Student: The target is an endonuclease from candidate phyla bacteria.

Target sequence: MAYVYILKSLKNKKYYIGSTEDLERRIKEHNNGQGGIFSKINGPWELVSFKKCRSIQEARLQEKKVKSYKSGEAFKKIINGEVAEWSKAARC

Starting binder: SEEEEELMRQYYFTVAVAYDALKNSKSFVEAQDIAWEKVFEEFGDQMSEEDVDFAVYMGLEIAEDIIAAEQ

The predicted pose of the binder on its target:
Amino acid sequence: MAYVYILKSLKNKKYYIGSTEDLERRIKEHNNGQGGIFSKINGPWELVSFKKCRSIQEARLQEKKVKSYKSGEAFKKIINGEVAEWSKAARC
Amino acid sequence: SEEEEELMRQYYFTVAVAYDALKNSKSFVEAQDIAWEKVFEEFGDQMSEEDVDFAVYMGLEIAEDIIAAEQ
Repeated sequence: MAYVYILKSLKNKKYYIGSTEDLERRIKEHNNGQGGIFSKINGPWELVSFKKCRSIQEARLQEKKVKSYKSGEAFKKIINGEVAEWSKAARC
Repeated sequence: SEEEEELMRQYYFTVAVAYDALKNSKSFVEAQDIAWEKVFEEFGDQMSEEDVDFAVYMGLEIAEDIIAAEQ
């Protein structure tokens, strides 16, 4: 099982789209400053949306697809909870 | 500190290769693939693939801003 996910920087409002086999671990790493210099300087990060995939290969394909949307209408529908395959994260 | 210096080296290297990749590519996705390979080759013993993914994506965002400012 793997995930494609979307983070939003609470500092500068930029988005990151990524894929991982362990979503909870990866989010924790970003918010603990353990995801590298870019994660550290742009933190904190909010999980906005994610999609569960059957494999990491599928998650990477979905990641590339979402990245190709840029900030267009398809991307906005995902982050606004308008696409059924994508789960909207709780706002905390 | 030595750790901070290495993190800054990662930053500058990533932004530089991202900038070059954007200048020489037809799309953001193509530039991402090019920059990813260069960053992984340079830092793959220090950064996981997920960390390289993150760094390259963010470095490309920064490089796009730099290019836009040059216009």

Tutor: All the structures and binding changes here are a model's predictions, not experimental observations.

Student: True or false: with L7E/V15I, the binder no longer binds as well as the starting sequence.

Tutor: False; it is predicted to bind better, and becomes the parent sequence. Both changes lie in the binder's first helix. Glu7 keeps the leucine's contact with target Ile37 and adds a salt bridge to target Lys40, while Ile15 rests on target Phe38 as valine does. The new charge pair and slightly larger hydrophobic side chain could each help.

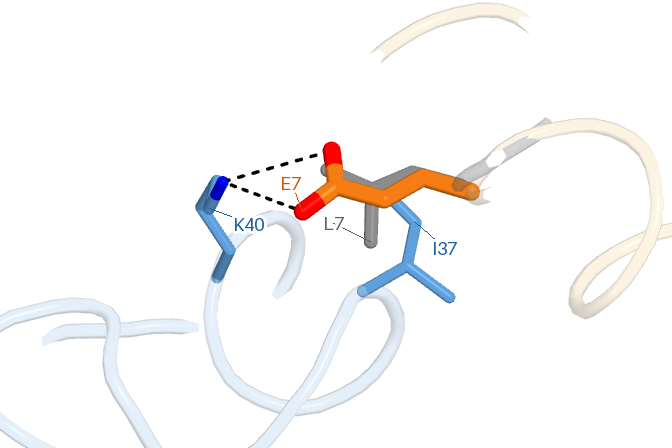
L7E beside target Ile37 and Lys40, with the old side chain gray, the new one orange and target residues blue. The close-ups each come from a single predicted structure, whose polar contacts are dashed; some don't hold up in repeat predictions, and the text doesn't count them.

Student: Is this binder improved by Y19K/Y57F?

Tutor: It appears not; predicted binding is about the same, so the parent sequence stays. Binder position 19 makes no lasting contact as either residue. In the third helix, Phe57 lies against target Tyr16 and Lys67 just as tyrosine does, suggesting that the hydroxyl is dispensable.

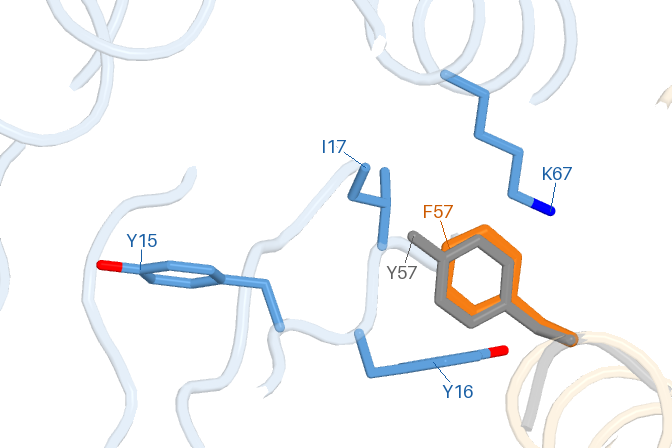
Y57F with target Tyr15, Tyr16, Ile17 and Lys67.

Student: Is the E50V/M58F variant predicted to bind more strongly?

Tutor: No, it appears to bind much more weakly. Binder Glu50, in the third helix, hydrogen-bonds to target Thr20 and the Arg26 backbone and pairs with Arg25; valine merely leans on Arg26. Phe58 keeps the methionine's contacts with target Phe38 and Trp45 and trades Asn42 for Lys14 and Tyr16, but binder Ile15 and Ile62 come off Phe38. The rigid ring may disturb the surrounding fit.

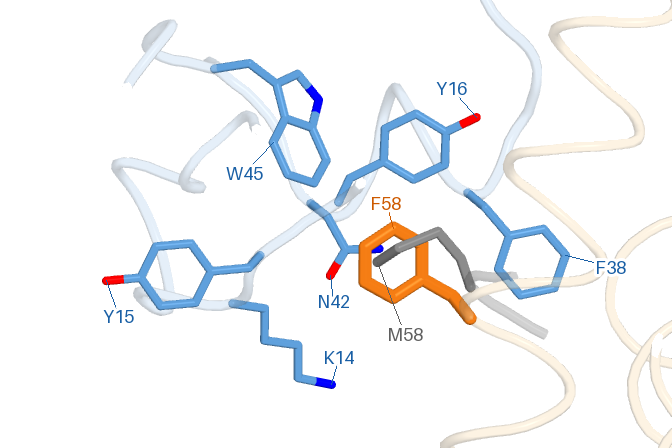
M58F with target Lys14, Tyr16, Phe38 and Trp45.

Student: After F54Q/A55K, does the binder attach better than before?

Tutor: No, it is predicted to attach far less well, and the model cannot place it reliably. In the parent sequence, Phe54 nestles among target Tyr16, His30, Phe38, Ser39 and Trp45, with Ala55 against Phe38. Flexible polar side chains, one of them long and charged, probably suit this aromatic patch poorly.

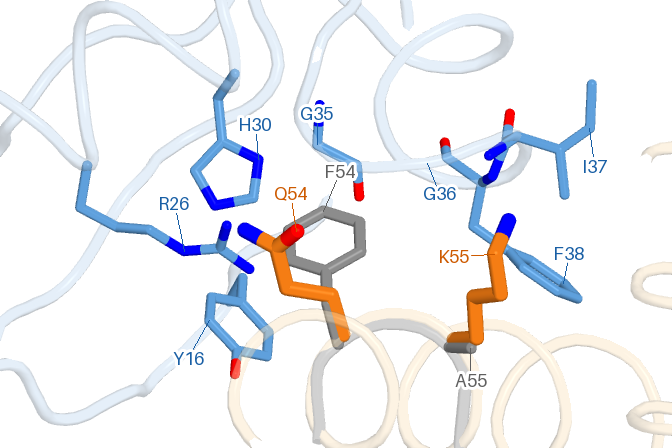
F54Q/A55K overlaid on the parent's pose, near target Tyr16, His30 and Phe38.

Student: What happens to binding if we go with E50F/F54Y?

Tutor: Predicted binding gets much weaker, again without a dependable pose. Phenylalanine cannot make the side-chain bonds of binder Glu50, and tyrosine adds a hydroxyl that may not fit between the target's rings. Either could be responsible.

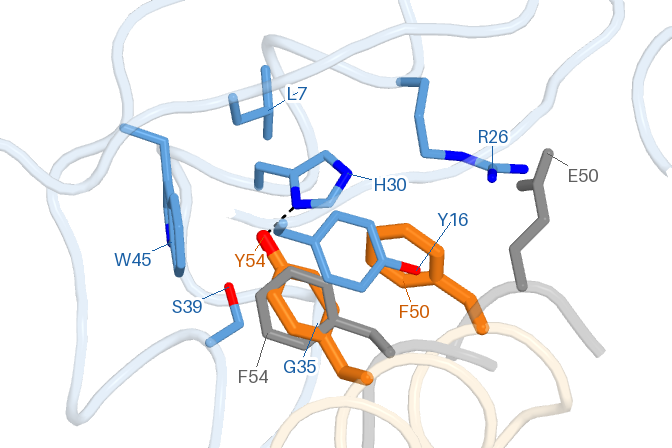
E50F/F54Y with target Tyr16, Arg26, His30 and Trp45.

Student: Does D51S/F54L retain, exceed or fall short of the parent sequence's binding?

Tutor: It falls short in the prediction. Binder position 51 exchanges a salt bridge with target Arg26 for a hydrogen bond to the Gly35 backbone. Leu54 still meets target Tyr16, Phe38 and Ser39, but not His30 or Trp45. Binder Glu50 also loses its polar bonds, so the cost may spread beyond the changed residues.

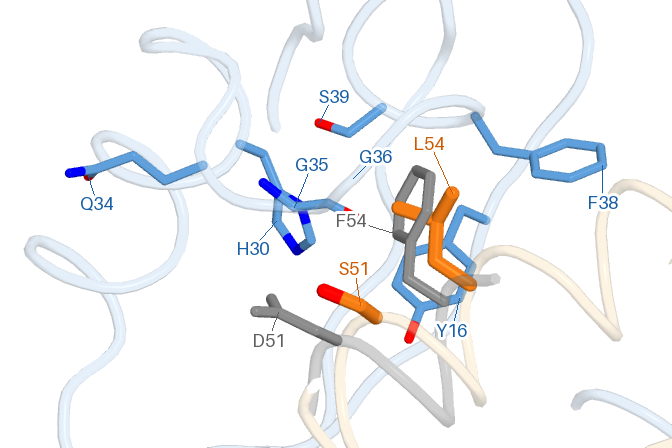
D51S/F54L with target Tyr16, His30, Gly35 and Phe38.

Student: True or false: with F28D/G59F, the binder no longer binds as well as the parent sequence.

Tutor: True, it is predicted to bind far less well. Asp28, in the second helix, gains a salt bridge to target Lys70, which the phenylalanine only grazes. Phe59 presses on target Phe38, which glycine hardly reaches, while binder Ile15 loses that contact. A ring in place of glycine may crowd the binder's helices.

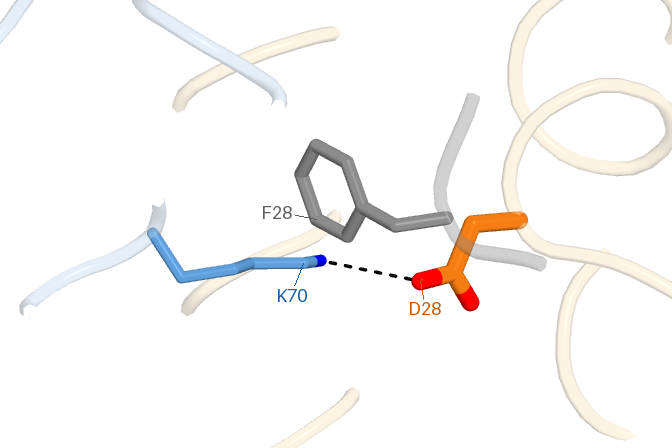
F28D beside target Lys70.

Student: Is this binder improved by Q32E/Y57F?

Tutor: It appears so; predicted binding improves, and this becomes the parent sequence. Gln32, in the binder's second helix, only brushes target Lys67, whereas Glu32 lies along it and forms a salt bridge. Phe57 keeps its contacts with target Tyr16 and Lys67. Since Y57F makes little difference when paired with Y19K, the new charge pair is the likelier contributor.

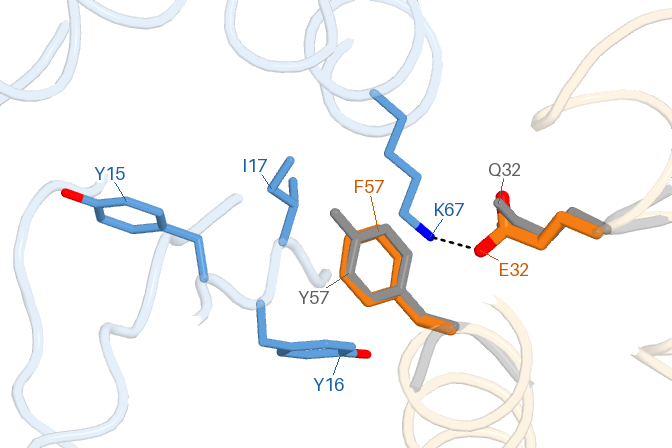
Q32E/Y57F with target Tyr15, Tyr16, Ile17 and Lys67.

Student: Is the D51H/A55Y variant predicted to bind more strongly?

Tutor: No, it appears far weaker. Binder His51 gives up the salt bridge to target Arg26 and hydrogen-bonds to the Gly35 backbone. Tyr55 spreads beyond the alanine's Phe38 contact to target Gly36 and Ile37, bonding to the latter's backbone. Yet binder Ile15 leaves Phe38, so the added bulk may displace useful packing.

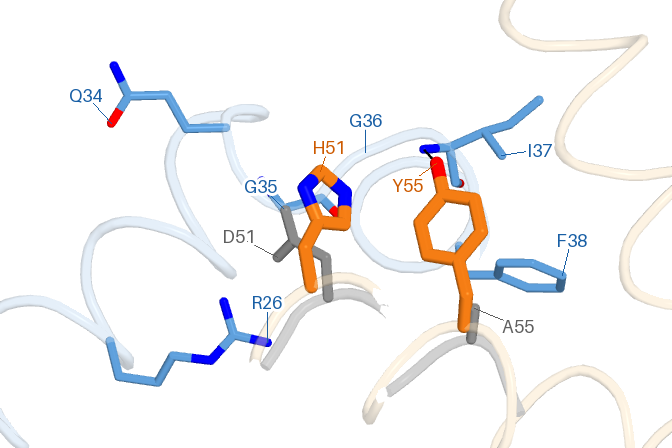
D51H/A55Y with target Arg26, Gly35, Ile37 and Phe38.

Student: Does the binder attach better after E7W/M58W?

Tutor: No, the model has it attaching much less well. Binder Trp7 covers target Gly36, Ile37 and Lys40 but cannot form the glutamate's salt bridge. Trp58 keeps target Lys14, Phe38 and Trp45 and loses Tyr16, while binder Glu64 parts from target Lys70. As with M58F, a ring may fit worse than pliable methionine, though neither change is tested alone.

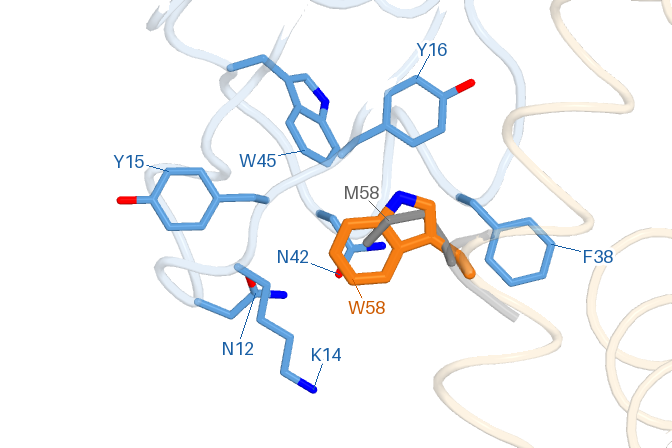
M58W with target Lys14, Tyr16, Phe38 and Trp45.

Student: What happens if we go with Y11E/E61D?

Tutor: Predicted binding gets weaker. Tyr11, in the binder's first helix, spans target Ile37, Phe38 and Ile41; glutamate misses Ile41 and puts a charge on a greasy surface. Asp61 forms salt bridges with target Lys14 and Lys70, where Glu61 only skims Lys14, but the pair still loses overall.

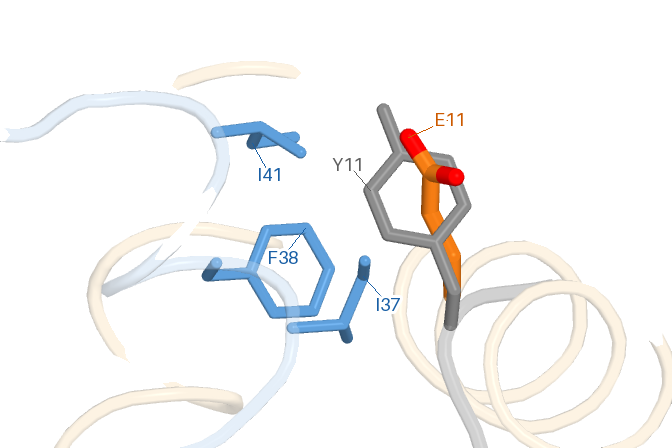
Y11E with target Ile37, Phe38 and Ile41.

Student: Does Q10M/Y11M retain, exceed or fall short of the parent sequence's binding?

Tutor: It is predicted to fall short. Binder Met10 has no stable contact, where glutamine grazes target Phe38. Met11 holds target Ile37 and Phe38 but also misses Ile41. Both replacements of Tyr11 lose that contact, suggesting that the ring's reach matters beyond being hydrophobic.

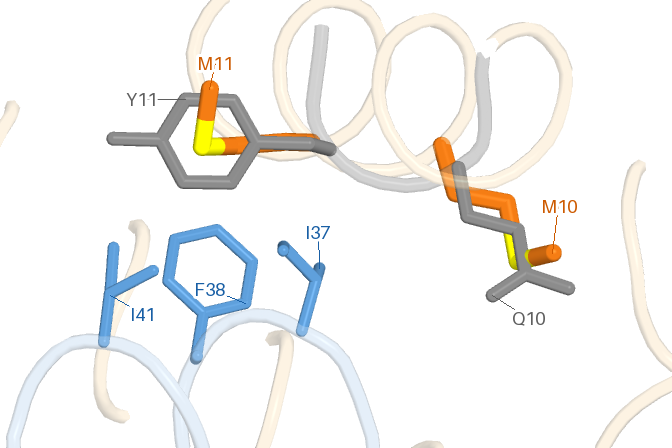
Q10M/Y11M with target Ile37, Phe38 and Ile41.

Student: True or false: with E50L/F54V, the binder no longer binds as well as the parent sequence.

Tutor: False; it is predicted to bind about as well, and the parent sequence stays. Binder Leu50 drops the glutamate's polar bonds and simply rests on target Arg26, while Val54 keeps only Tyr16 and Phe38. Binder Val29 gains target Lys64 and Lys67, but the contacts don't really explain the tie. Evidently neither Glu50 nor a ring at 54 is indispensable.

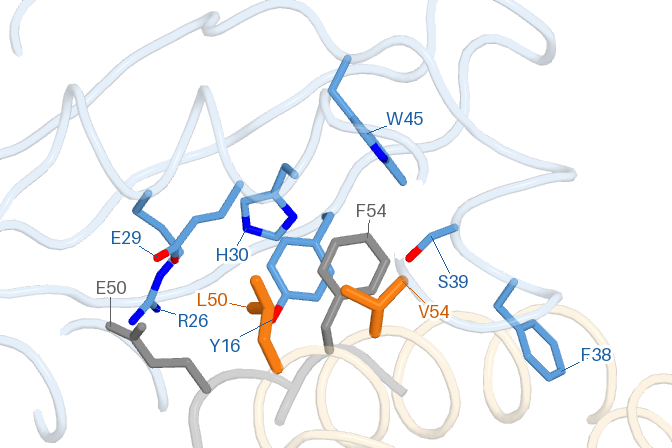
E50L/F54V with target Tyr16, Arg26, His30 and Phe38.

Student: Is this binder improved by D51N/F54H?

Tutor: It appears so; predicted binding strengthens, giving a new parent sequence. Binder Asn51 replaces the salt bridge with hydrogen bonds to target Arg26 and the Gln34 backbone, and sits against Gly35. Its amide can both donate and accept, which may suit this loop. His54 preserves all the phenylalanine's contacts with a smaller, more polar ring. The two contributions can't be separated.

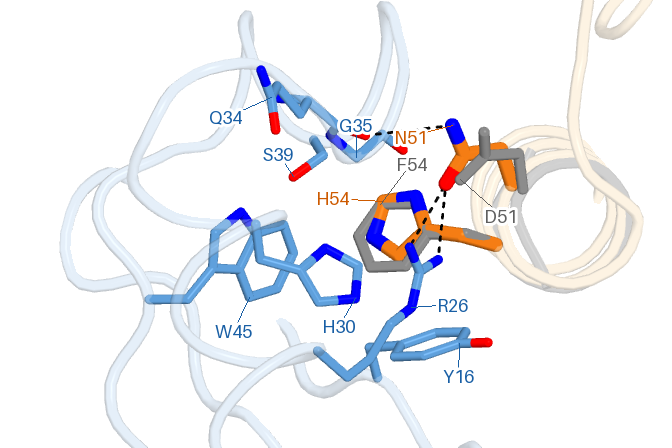
D51N/F54H with target Tyr16, Arg26, His30, Gln34 and Trp45.

Student: Is the E50W/D53F variant predicted to bind more strongly?

Tutor: No, it appears far weaker, and its placement is uncertain. Tryptophan removes binder Glu50's pairing with target Arg25, and phenylalanine replaces Asp53, which only skims target Tyr16. Large rings may be hard to accommodate along this polar edge.

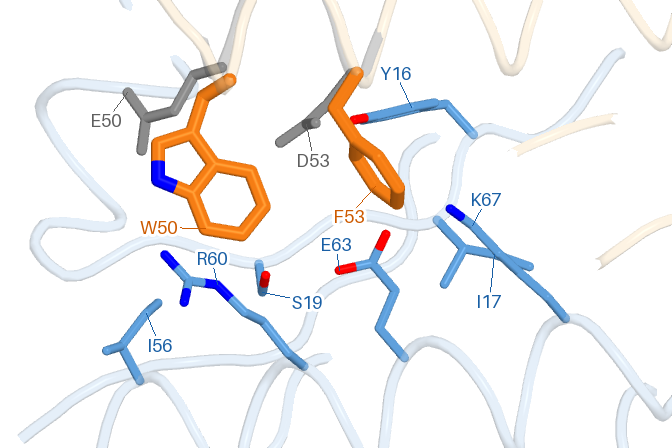
E50W/D53F overlaid on the parent's pose, near target Tyr16, Arg60 and Glu63.

Student: After I15Y/H54L, does the binder attach better?

Tutor: No, its predicted attachment is much poorer. Despite its size, binder Tyr15 scarcely meets target Phe38, where isoleucine sits snugly. Leu54 loses target Trp45 while keeping the histidine's other neighbors. Since Val54 also lacks that contact without an overall penalty, position 15 is a plausible suspect.

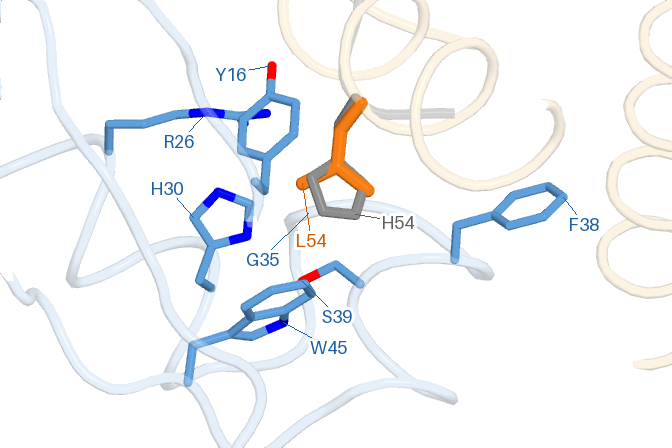
H54L with target Tyr16, His30, Phe38 and Trp45.

Student: What happens if we go with E7K/E64G?

Tutor: Predicted binding gets far weaker, with no trustworthy pose. Binder Glu7 and Glu64 pair with target Lys40 and Lys70, respectively, and both pairings are removed. Lys7 may also repel Lys40, and glycine may loosen the binder's third helix.

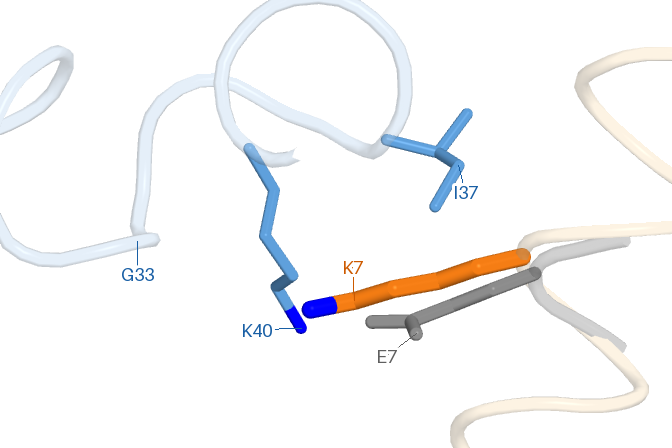
E7K overlaid on the parent's pose, near target Gly33, Ile37 and Lys40.

Student: Does E7S/E32K retain, exceed or fall short of the parent sequence's binding?

Tutor: It falls far short in the prediction. Binder Ser7 keeps target Ile37 but loses the Lys40 salt bridge. Lys32 finds no steady partner, plausibly because it now shares the charge of target Lys67. The binder shifts position, and its Glu50 loses its polar bonds.

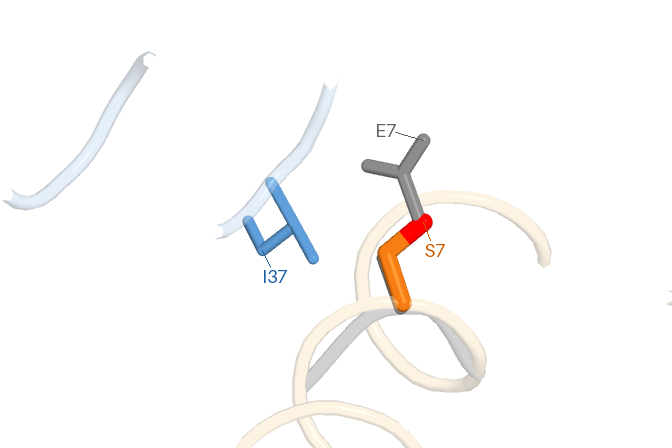
E7S near target Ile37, with the old binder overlaid on the new pose.

Student: True or false: with E50Q/E64R, the binder no longer binds as well as the parent sequence.

Tutor: True, it is predicted to bind much less well. Binder Gln50 keeps the hydrogen bonds to target Thr20 and the Arg26 backbone but loses the Arg25 salt bridge. Arg64 loses target Lys70 and gains no lasting contact. Given the tie with Leu50, the charge reversal at 64 may matter more.

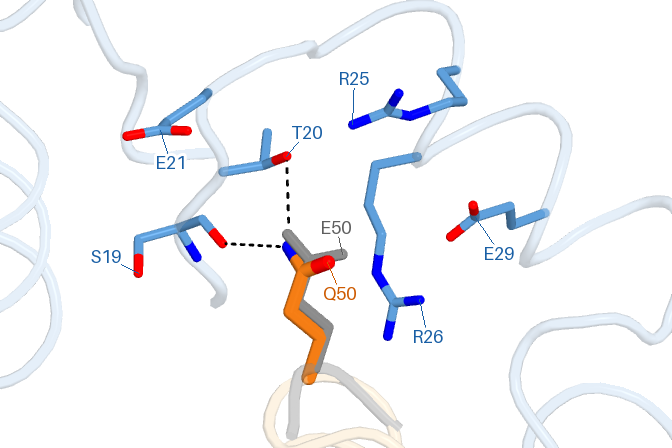
E50Q with target Thr20, Arg25, Arg26 and Glu29.

Student: Which design comes out best?

Tutor: The one carrying L7E/V15I/Q32E/D51N/F54H/Y57F. It has a confidently modelled interface and is predicted to bind far better than the starting binder.

Final sequence: SEEEEEEMRQYYFTIAVAYDALKNSKSFVEAEDIAWEKVFEEFGDQMSEENVDHAVFMGLEIAEDIIAAEQ

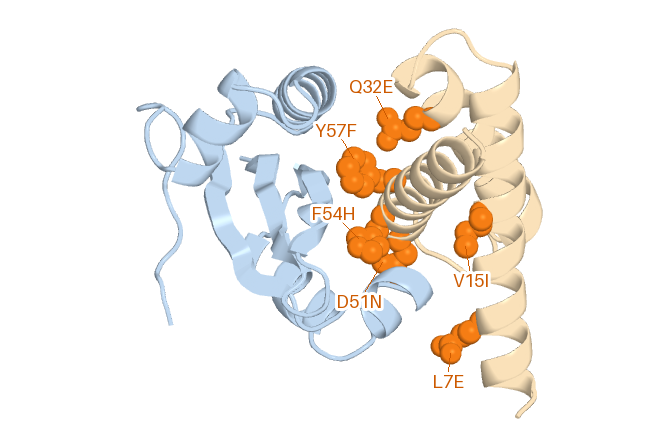
The whole final complex, with the target pale blue, the binder pale orange and side chains that differ from the start as orange spheres.

Student: What does this target want from a binder?

Tutor: The predictions favor close packing around target Phe38, edged with acidic residues. On the binder, that means Tyr11 reaching across to target Ile41, compact Ile15 and Ala55, flexible Met58, and Phe57 or Tyr57 against target Tyr16. His54 with Asn51 does best against the target's aromatic patch and adjoining loop.

They also favor binder glutamates at 7, 32 and 64, facing target Lys40, Lys67 and Lys70. Glu50 suits target Thr20 and Arg25, although leucine is tolerated alongside Val54.

Avoid positive charges at 7, 32 and 64, bulky rings at 15, 50, 55, 58 and 59, and replacing Tyr11. Those warnings come from paired changes, so the blame on any single residue remains an inference.